A phenylalanine, set on a helix between two arginines, offered the most distinctive foothold on this target, a GIY-YIG nuclease family protein from Eubacteriales. Elsewhere the site included a helix bearing a tyrosine and isoleucines, and a patch of methionines beside another arginine. All structures and effects described here came from computer prediction, and none was confirmed by experiment.

The target sequence: MTIDKERKKEIINEYKQRKTTGGVYKITNTVNGKYILKAEVDLQSFQNRFNFSMRMNSCLHPKMQKDFNEFGAEAFVLEFLEEVEKKENESMMGFRDRLKKLEEAWMEKYDREKAY

The starting design, a 93-residue minibinder: NKKKEEEKELKEEAKNIIKHQLIMILIEVDEAEEEEDEEYEVKMEKVKKRASLEIMMLIFQILNLMEDAEDEQKKEFLELFNFAIQLLNYVLQ

The predicted pose of the binder on its target:
Amino acid sequence: MTIDKERKKEIINEYKQRKTTGGVYKITNTVNGKYILKAEVDLQSFQNRFNFSMRMNSCLHPKMQKDFNEFGAEAFVLEFLEEVEKKENESMMGFRDRLKKLEEAWMEKYDREKAY
Amino acid sequence: NKKKEEEKELKEEAKNIIKHQLIMILIEVDEAEEEEDEEYEVKMEKVKKRASLEIMMLIFQILNLMEDAEDEQKKEFLELFNFAIQLLNYVLQ
Repeated sequence: MTIDKERKKEIINEYKQRKTTGGVYKITNTVNGKYILKAEVDLQSFQNRFNFSMRMNSCLHPKMQKDFNEFGAEAFVLEFLEEVEKKENESMMGFRDRLKKLEEAWMEKYDREKAY
Repeated sequence: NKKKEEEKELKEEAKNIIKHQLIMILIEVDEAEEEEDEEYEVKMEKVKKRASLEIMMLIFQILNLMEDAEDEQKKEFLELFNFAIQLLNYVLQ
């Protein structure tokens, strides 16, 4: 794929019409209860990445790598804690800022010592 | 064989995931460039910094996938790599 003005315009037009659902996810190590909790702008895309990583026996997050090697992919479970829609007039940066605040609010509900 | 076909399908899925991620970065950078508000310079610098880091990570992933890909897929990964490099150059300007 080559970037030129016409190709760029076509790509952006197509993607701007997409409905984007972001949110907060949590990956939990079921062996020891440790977790990663993060916001993501596109939960479906992240689900696809997670599923792919598990099938390839490949770790998504460096902080999990040691436990991933020890306990295997099967120990890790993905759940979506909250789903939010990007607003029609909201920039991607504004959406990321809103998601960051949501991430911080969710993080307060969990034991920080179990966070990767 | 069947194992070889499965690996080809997994690499194709990875390519599509990476392509989507690069396109989302392009959209975010283009959107930020169209904003001309009071804090344009600060916002644009923040977007460019995050975008450049993400693109570099994706380039690394493309190279890893391309290393042992079959010739036809390797060509497709090379095209994706070139797109990522062009996007990185665009962002770093």

The binder's first helix did most of the touching. Its early turns met the target's Phe52, its middle lay along Tyr15, Ile12 and Lys8, and its end reached Met92 and Arg96. The second helix added contacts near that last patch, and the third met the target's N-terminus. Each variant was compared with the parent, meaning the best design up to that point.

Here is what swapping His20 to Gln did to the binder: it lowered predicted affinity. In the first helix, His20 had rested against the target's Tyr15 and hydrogen-bonded to Asp42. The variant could not be placed on the target with confidence, so its contacts were unknown. Glutamine can also form hydrogen bonds, which suggested that the flat ring of histidine, or its exact geometry, mattered here.

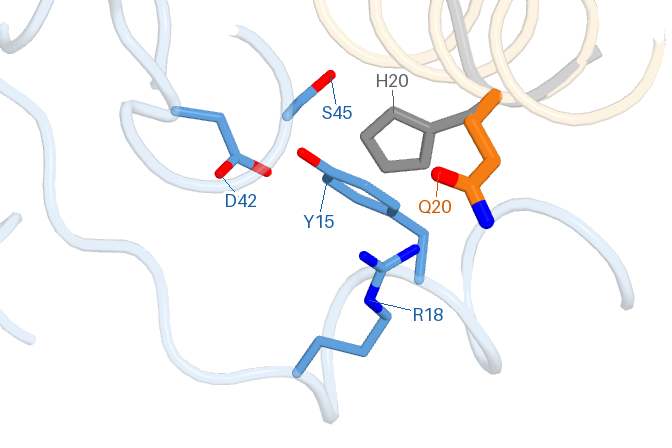
His20 to Gln near the target's Tyr15 and Asp42, with the old side chain in gray, the new one in orange and target residues in blue. Only one of the repeated predictions is pictured each time, with dashes for its possible hydrogen bonds; a bond that most other predictions lack is treated as absent in the text.

The next variant combined Glu13 to Ser with Asp30 to Ser. Relative to the parent, its predicted affinity fell sharply. The binder's Glu13 had leaned on the target's Phe52 and formed a salt bridge with Arg55, while its Asp30 had touched Ile12 and paired with Lys8. No reliable arrangement emerged for the variant. Short, neutral serines could supply neither charge pair, a plausible cause, though the two losses could not be weighed separately.

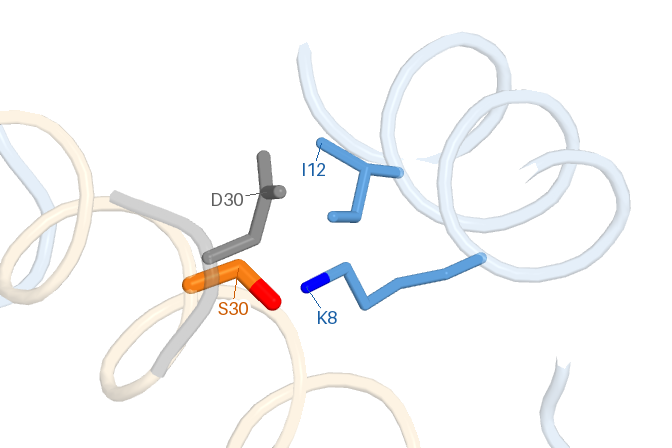
Asp30 to Ser beside the target's Lys8 and Ile12.

The model suggested that Glu31 to Asn together with Glu35 to Asp hindered recognition of the target. At the end of the binder's first helix, Glu31 had lain against the target's Ser91 and hydrogen-bonded to the backbone of Met92. Glu35, in the following loop, had only grazed Ser91. Both replacements were shorter and may have lacked the reach, but the variant's placement was too uncertain to tell.

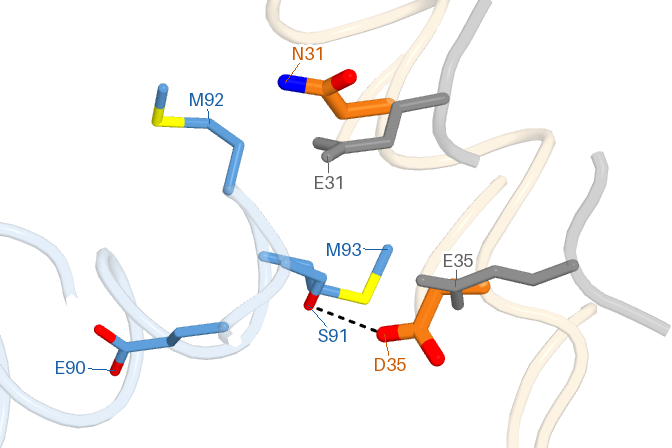
Glu31 to Asn and Glu35 to Asp near the target's Ser91 and Met92.

Pairing Glu31 to Asn with Phe83 to Tyr greatly lowered predicted affinity. Phe83, in the binder's third helix, had made a hydrophobic contact with the target's Ile3, and again no trustworthy complex emerged. The drop exceeded that of the previous variant, which shared Asn31, hinting that tyrosine's hydroxyl was unwelcome in this nonpolar spot. Neither swap was tested alone, however.

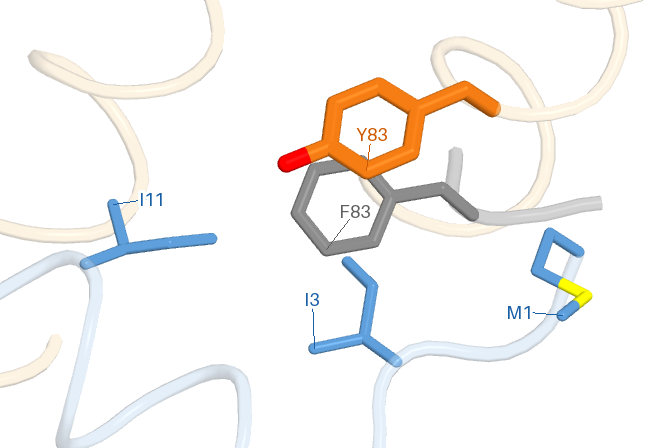
Phe83 to Tyr near the target's Met1, Ile3 and Ile11.

Another variant joined Glu13 to Trp with Glu31 to Met, and its computed affinity was lower than the parent's. Hydrophobic side chains might have seemed suited to the target's Phe52 and Met92, but these gave up the charge that had paired with Arg55 and the carboxylate available to the Met92 backbone. The binding arrangement was again unresolved, and the blame could not be divided.

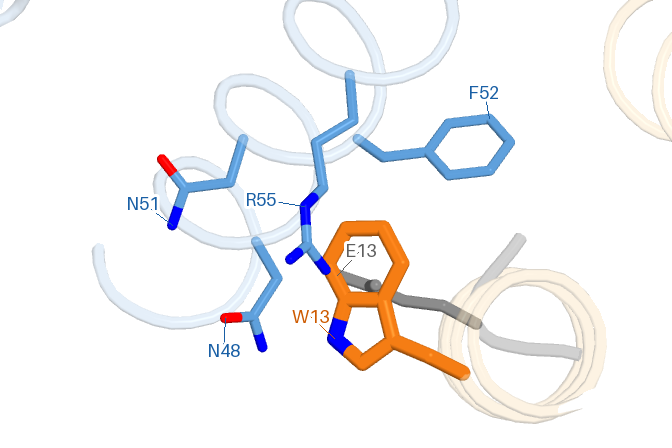
Glu13 to Trp beside the target's Phe52 and Arg55.

According to the model, Met57 to Pro enhanced recognition, and this variant became the parent. Neither residue at this position in the binder's second helix touched the target consistently. Elsewhere, the binder's Leu87 left the target's Ile3, and its Tyr90 lost a hydrogen bond to Lys8. The contacts did not explain the gain. Proline often bends or interrupts helices, so a change in the binder's own shape was one possibility.

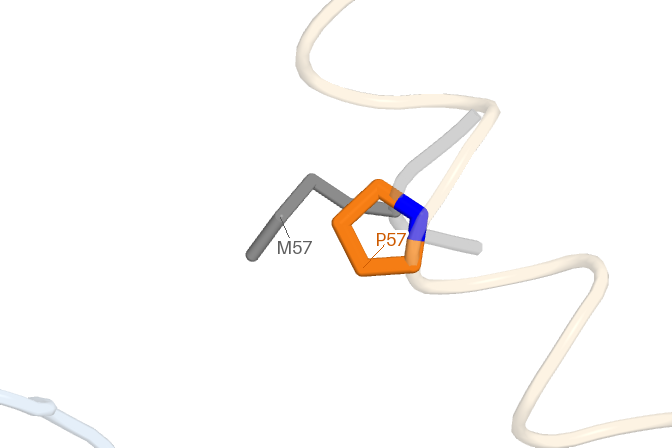
Met57 to Pro, with no target residue near enough to be drawn.

Swapping Glu79 to Lys left predicted affinity about the same, and the parent was retained. This position in the binder's third helix had no lasting contact with the target in either form, which probably explained why even a charge reversal mattered so little.

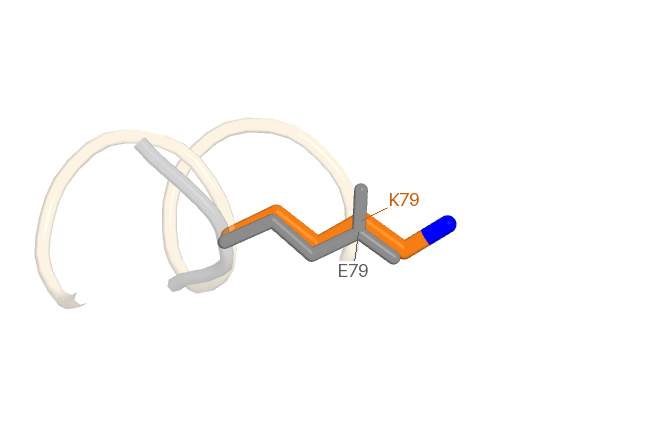
Glu79 to Lys, with no target residue within drawing range.

With Tyr90 to Trp, computed affinity was neither appreciably raised nor lowered. Near the binder's C-terminus, Tyr90 had rested on the target's Met1. The larger ring kept that contact and reached Lys8, while the binder's Leu26 picked up the target's Ile11. Added contact brought no evident benefit, and the swap was not kept.

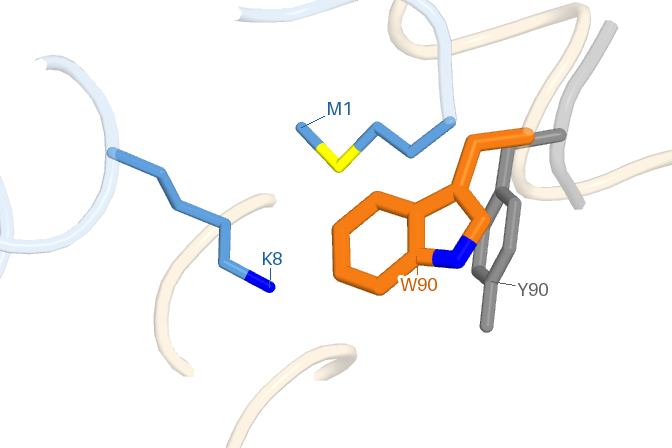
Tyr90 to Trp beside the target's Met1 and Lys8.

The model indicated that Ile27 to Val improved recognition, and the swap passed into the new parent. In the binder's first helix, both residues nestled against the target's Ile12 and Tyr15. The changes came around them: the binder's Met24 gained contact with Asp42 and its Leu26 with Ile11, while its His20 lost a hydrogen bond it had been making to Tyr15. Valine is branched and nonpolar like isoleucine but one carbon smaller, and it may have let the helices settle together more comfortably.

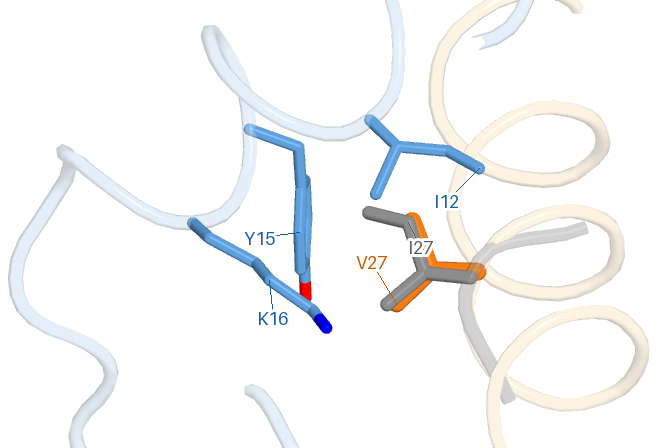
Ile27 to Val among the target's Ile12, Tyr15 and Lys16.

Changing Lys11 to Leu kept predicted affinity essentially unchanged and was not carried forward. Although it belonged to the binder's main contact helix, this position engaged the target neither before nor after, so the new hydrophobic side chain apparently had nothing there to cover.

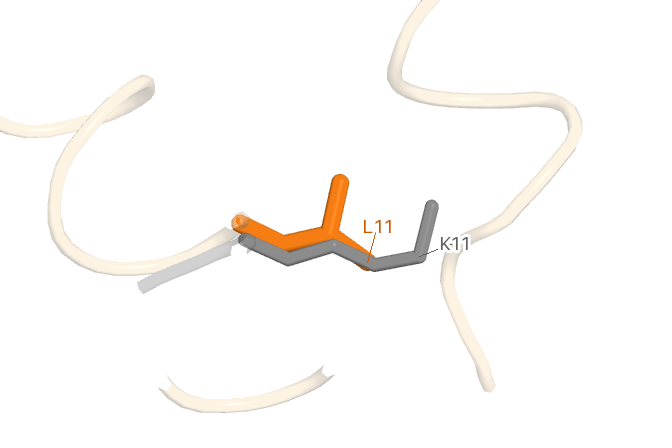
Lys11 to Leu, with no target residue close enough to show.

Ala14 to Gly came together with Gln73 to Leu. Predicted affinity rose, and both swaps entered the parent. The binder's Ala14 had sat against the target's Phe52, which glycine only brushed, and position 73, in the third helix, stayed clear of the target. Meanwhile the binder's Leu65, in the second helix, came into contact with Phe52, and its Leu10 with Arg55. Removing a methyl group may have made room around the ring, or Leu73 may have steadied the fold, but neither swap could be credited alone.

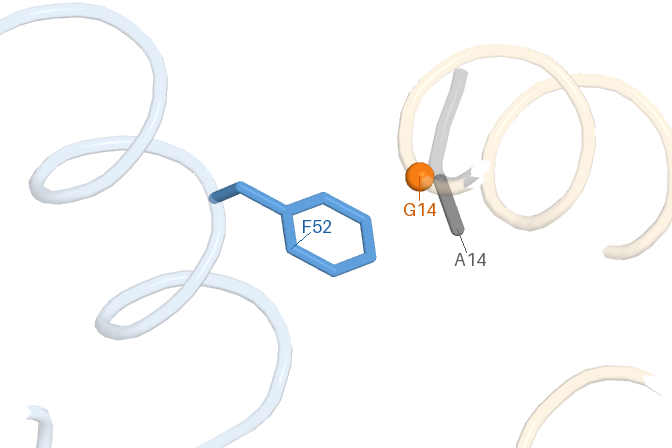
Ala14 to Gly next to the target's Phe52.

In the model, Leu65 to Glu severely hindered recognition. The binder's leucine had covered the target's Phe52, whereas glutamate lay against Met56 and the binder sat differently. Its Ile17, Gln21 and Met24 lost their respective contacts with the target's Asn48, Arg49 and Asp42. New interactions, including a salt bridge from the binder's Asp30 to the target's Lys16, did not compensate. A charge was probably a poor substitute for a nonpolar partner of the aromatic ring.

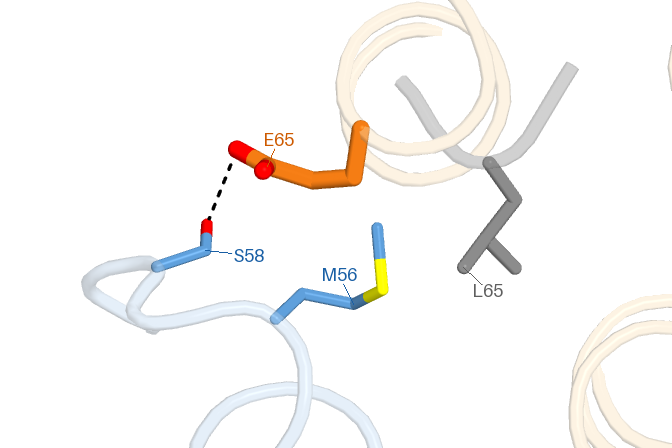
Leu65 to Glu near the target's Met56 and Ser58, with the old binder laid onto the new pose.

The conservative swap of Arg50 to Lys lowered predicted affinity. From the binder's second helix, Arg50 had lain against the target's Arg96 despite their like charges, and lysine made no persistent contact. The binder's Glu28 also lost the target's Met92, and its Leu10 lost Arg55, although Gln21 gained a hydrogen bond to the target's Ser45 and Glu33 a salt bridge to Lys8. The flat guanidinium groups of two arginines can stack, and lysine may have kept the repulsion without that benefit.

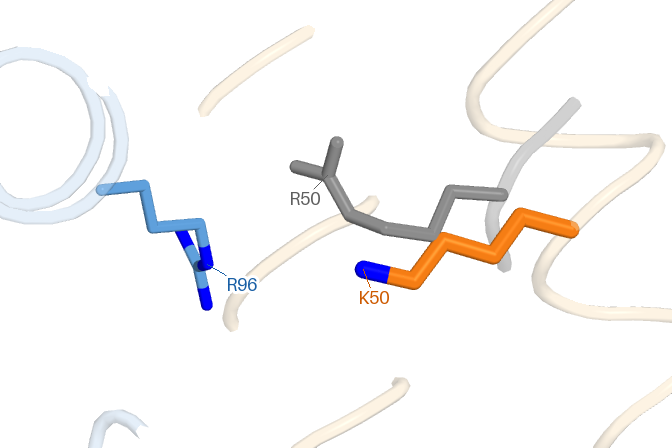
Arg50 to Lys beside the target's Arg96.

For Glu28 to Ala combined with Gln86 to Phe, computed affinity was far below the parent's. The binder's Glu28 had lain across the target's Met92 and Arg96, forming a salt bridge with the latter. Alanine scarcely reached Arg96, and the binder's Arg50 lost contact with it too. In the third helix, Gln86 had touched the target's Thr2 and hydrogen-bonded to the Ile3 backbone, while phenylalanine touched both residues without that bond. Either polar loss could have contributed.

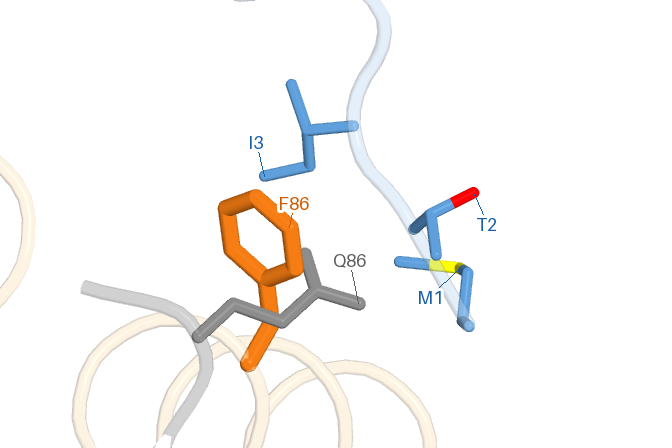
Gln86 to Phe near the target's Met1, Thr2 and Ile3.

The model suggested that Leu78 to Lys with Glu79 to Lys had little effect on recognition, so the parent stood. Both positions in the binder's third helix remained out of regular contact with the target, in keeping with the earlier indifference at 79. A hydrogen bond from the binder's Gln21 to the target's Ser45 appeared without evident benefit.

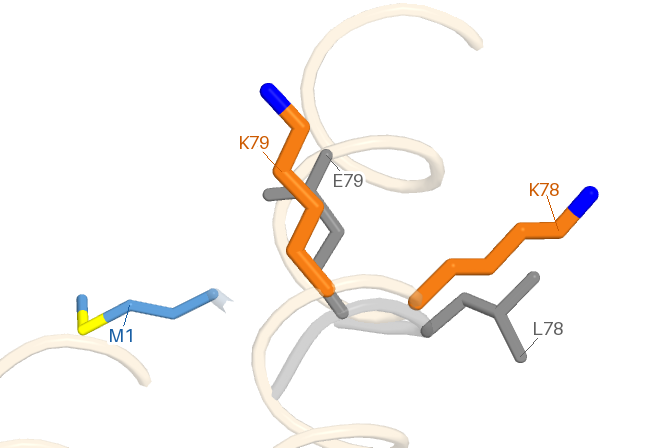
Leu78 to Lys and Glu79 to Lys, shown with the target's Met1.

Swapping Gln21 to Asp reduced predicted affinity. In the middle of the binder's first helix, glutamine had rested along the target's Arg49. Aspartate formed a salt bridge with that arginine and a hydrogen bond to Ser45, so the contacts alone did not account for the loss. The cost of stripping water from a charge, or aspartate's weaker preference for helices, may have outweighed them.

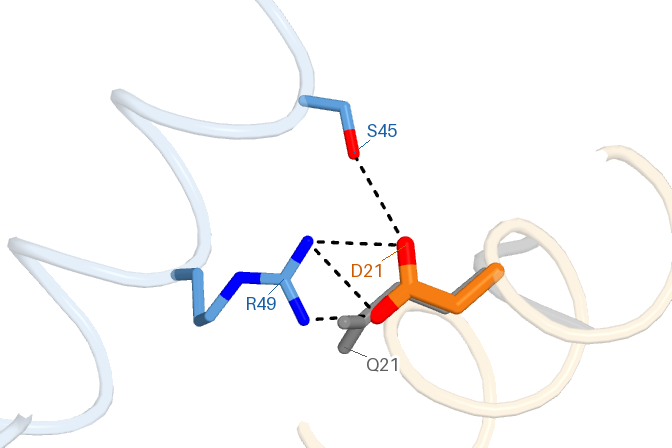
Gln21 to Asp near the target's Ser45 and Arg49.

With Glu28 to Gly, predicted affinity dropped steeply. The position lost its hold on the target's Met92 and Arg96, and the only gain was a distant contact between the binder's Leu87 and the target's Met1. Glycine may also have loosened the helix, but the similar fall in the variant carrying Ala28 pointed to the missing glutamate as a shared cause.

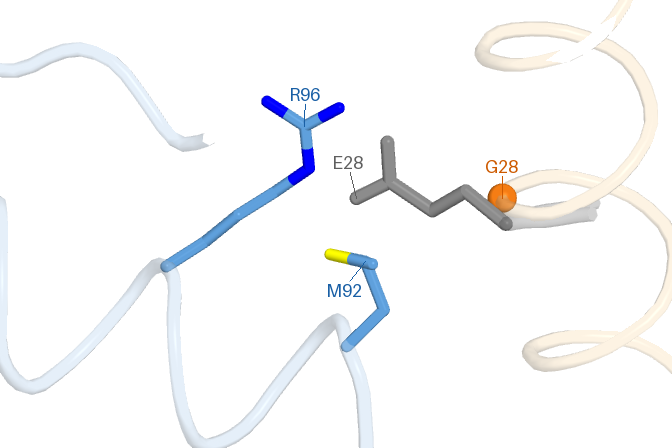
Glu28 to Gly near the target's Met92 and Arg96.

The best design overall carried Met57 to Pro, Ile27 to Val, Ala14 to Gly and Gln73 to Leu. Its predicted binding was far better than that of the starting design, and its interface was modelled with confidence.

Its sequence: NKKKEEEKELKEEGKNIIKHQLIMILVEVDEAEEEEDEEYEVKMEKVKKRASLEIMPLIFQILNLMEDAEDELKKEFLELFNFAIQLLNYVLQ

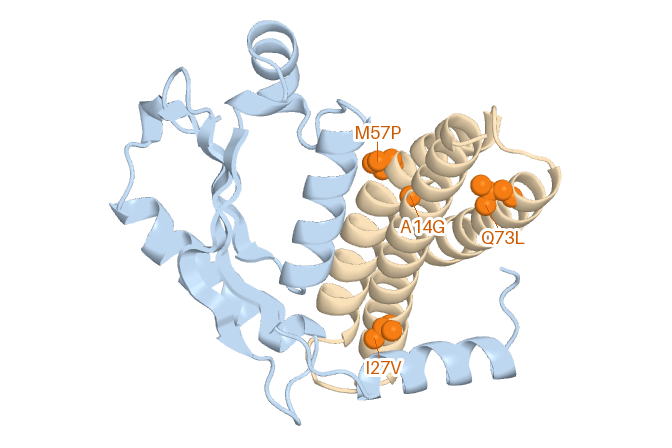
The whole final complex, with the target in pale blue, the binder in pale orange and the side chains that differ from the start as orange spheres.

The predictions favored a binder that surrounded the target's Phe52 with nonpolar side chains, namely Leu10, Ile17 and especially Leu65, where a charge was very costly. Along the target's Ile12 and Tyr15, they favored a compact hydrophobic residue at binder position 27 and a histidine at 20 that also reached Asp42. The target's Arg96 was best met by a glutamate at 28 and an arginine at 50, and its Arg49 by neutral Gln21 in preference to aspartate.

Evidence from paired swaps, and therefore less certain, supported the binder's acidic Glu13 and Asp30 opposite Arg55 and Lys8, its Glu31 and Gln86 as partners for the target's backbone, and its nonpolar Phe83 against Ile3. Pro57 and the Gly14 and Leu73 pair were favored for reasons that remained unclear, while the swaps at 11, 78, 79 and 90 mattered little. Above all, the predictions argued against trimming Glu28, placing a charge beside the target's Phe52 at position 65, and assuming that an extra salt bridge or hydrogen bond meant a better binder.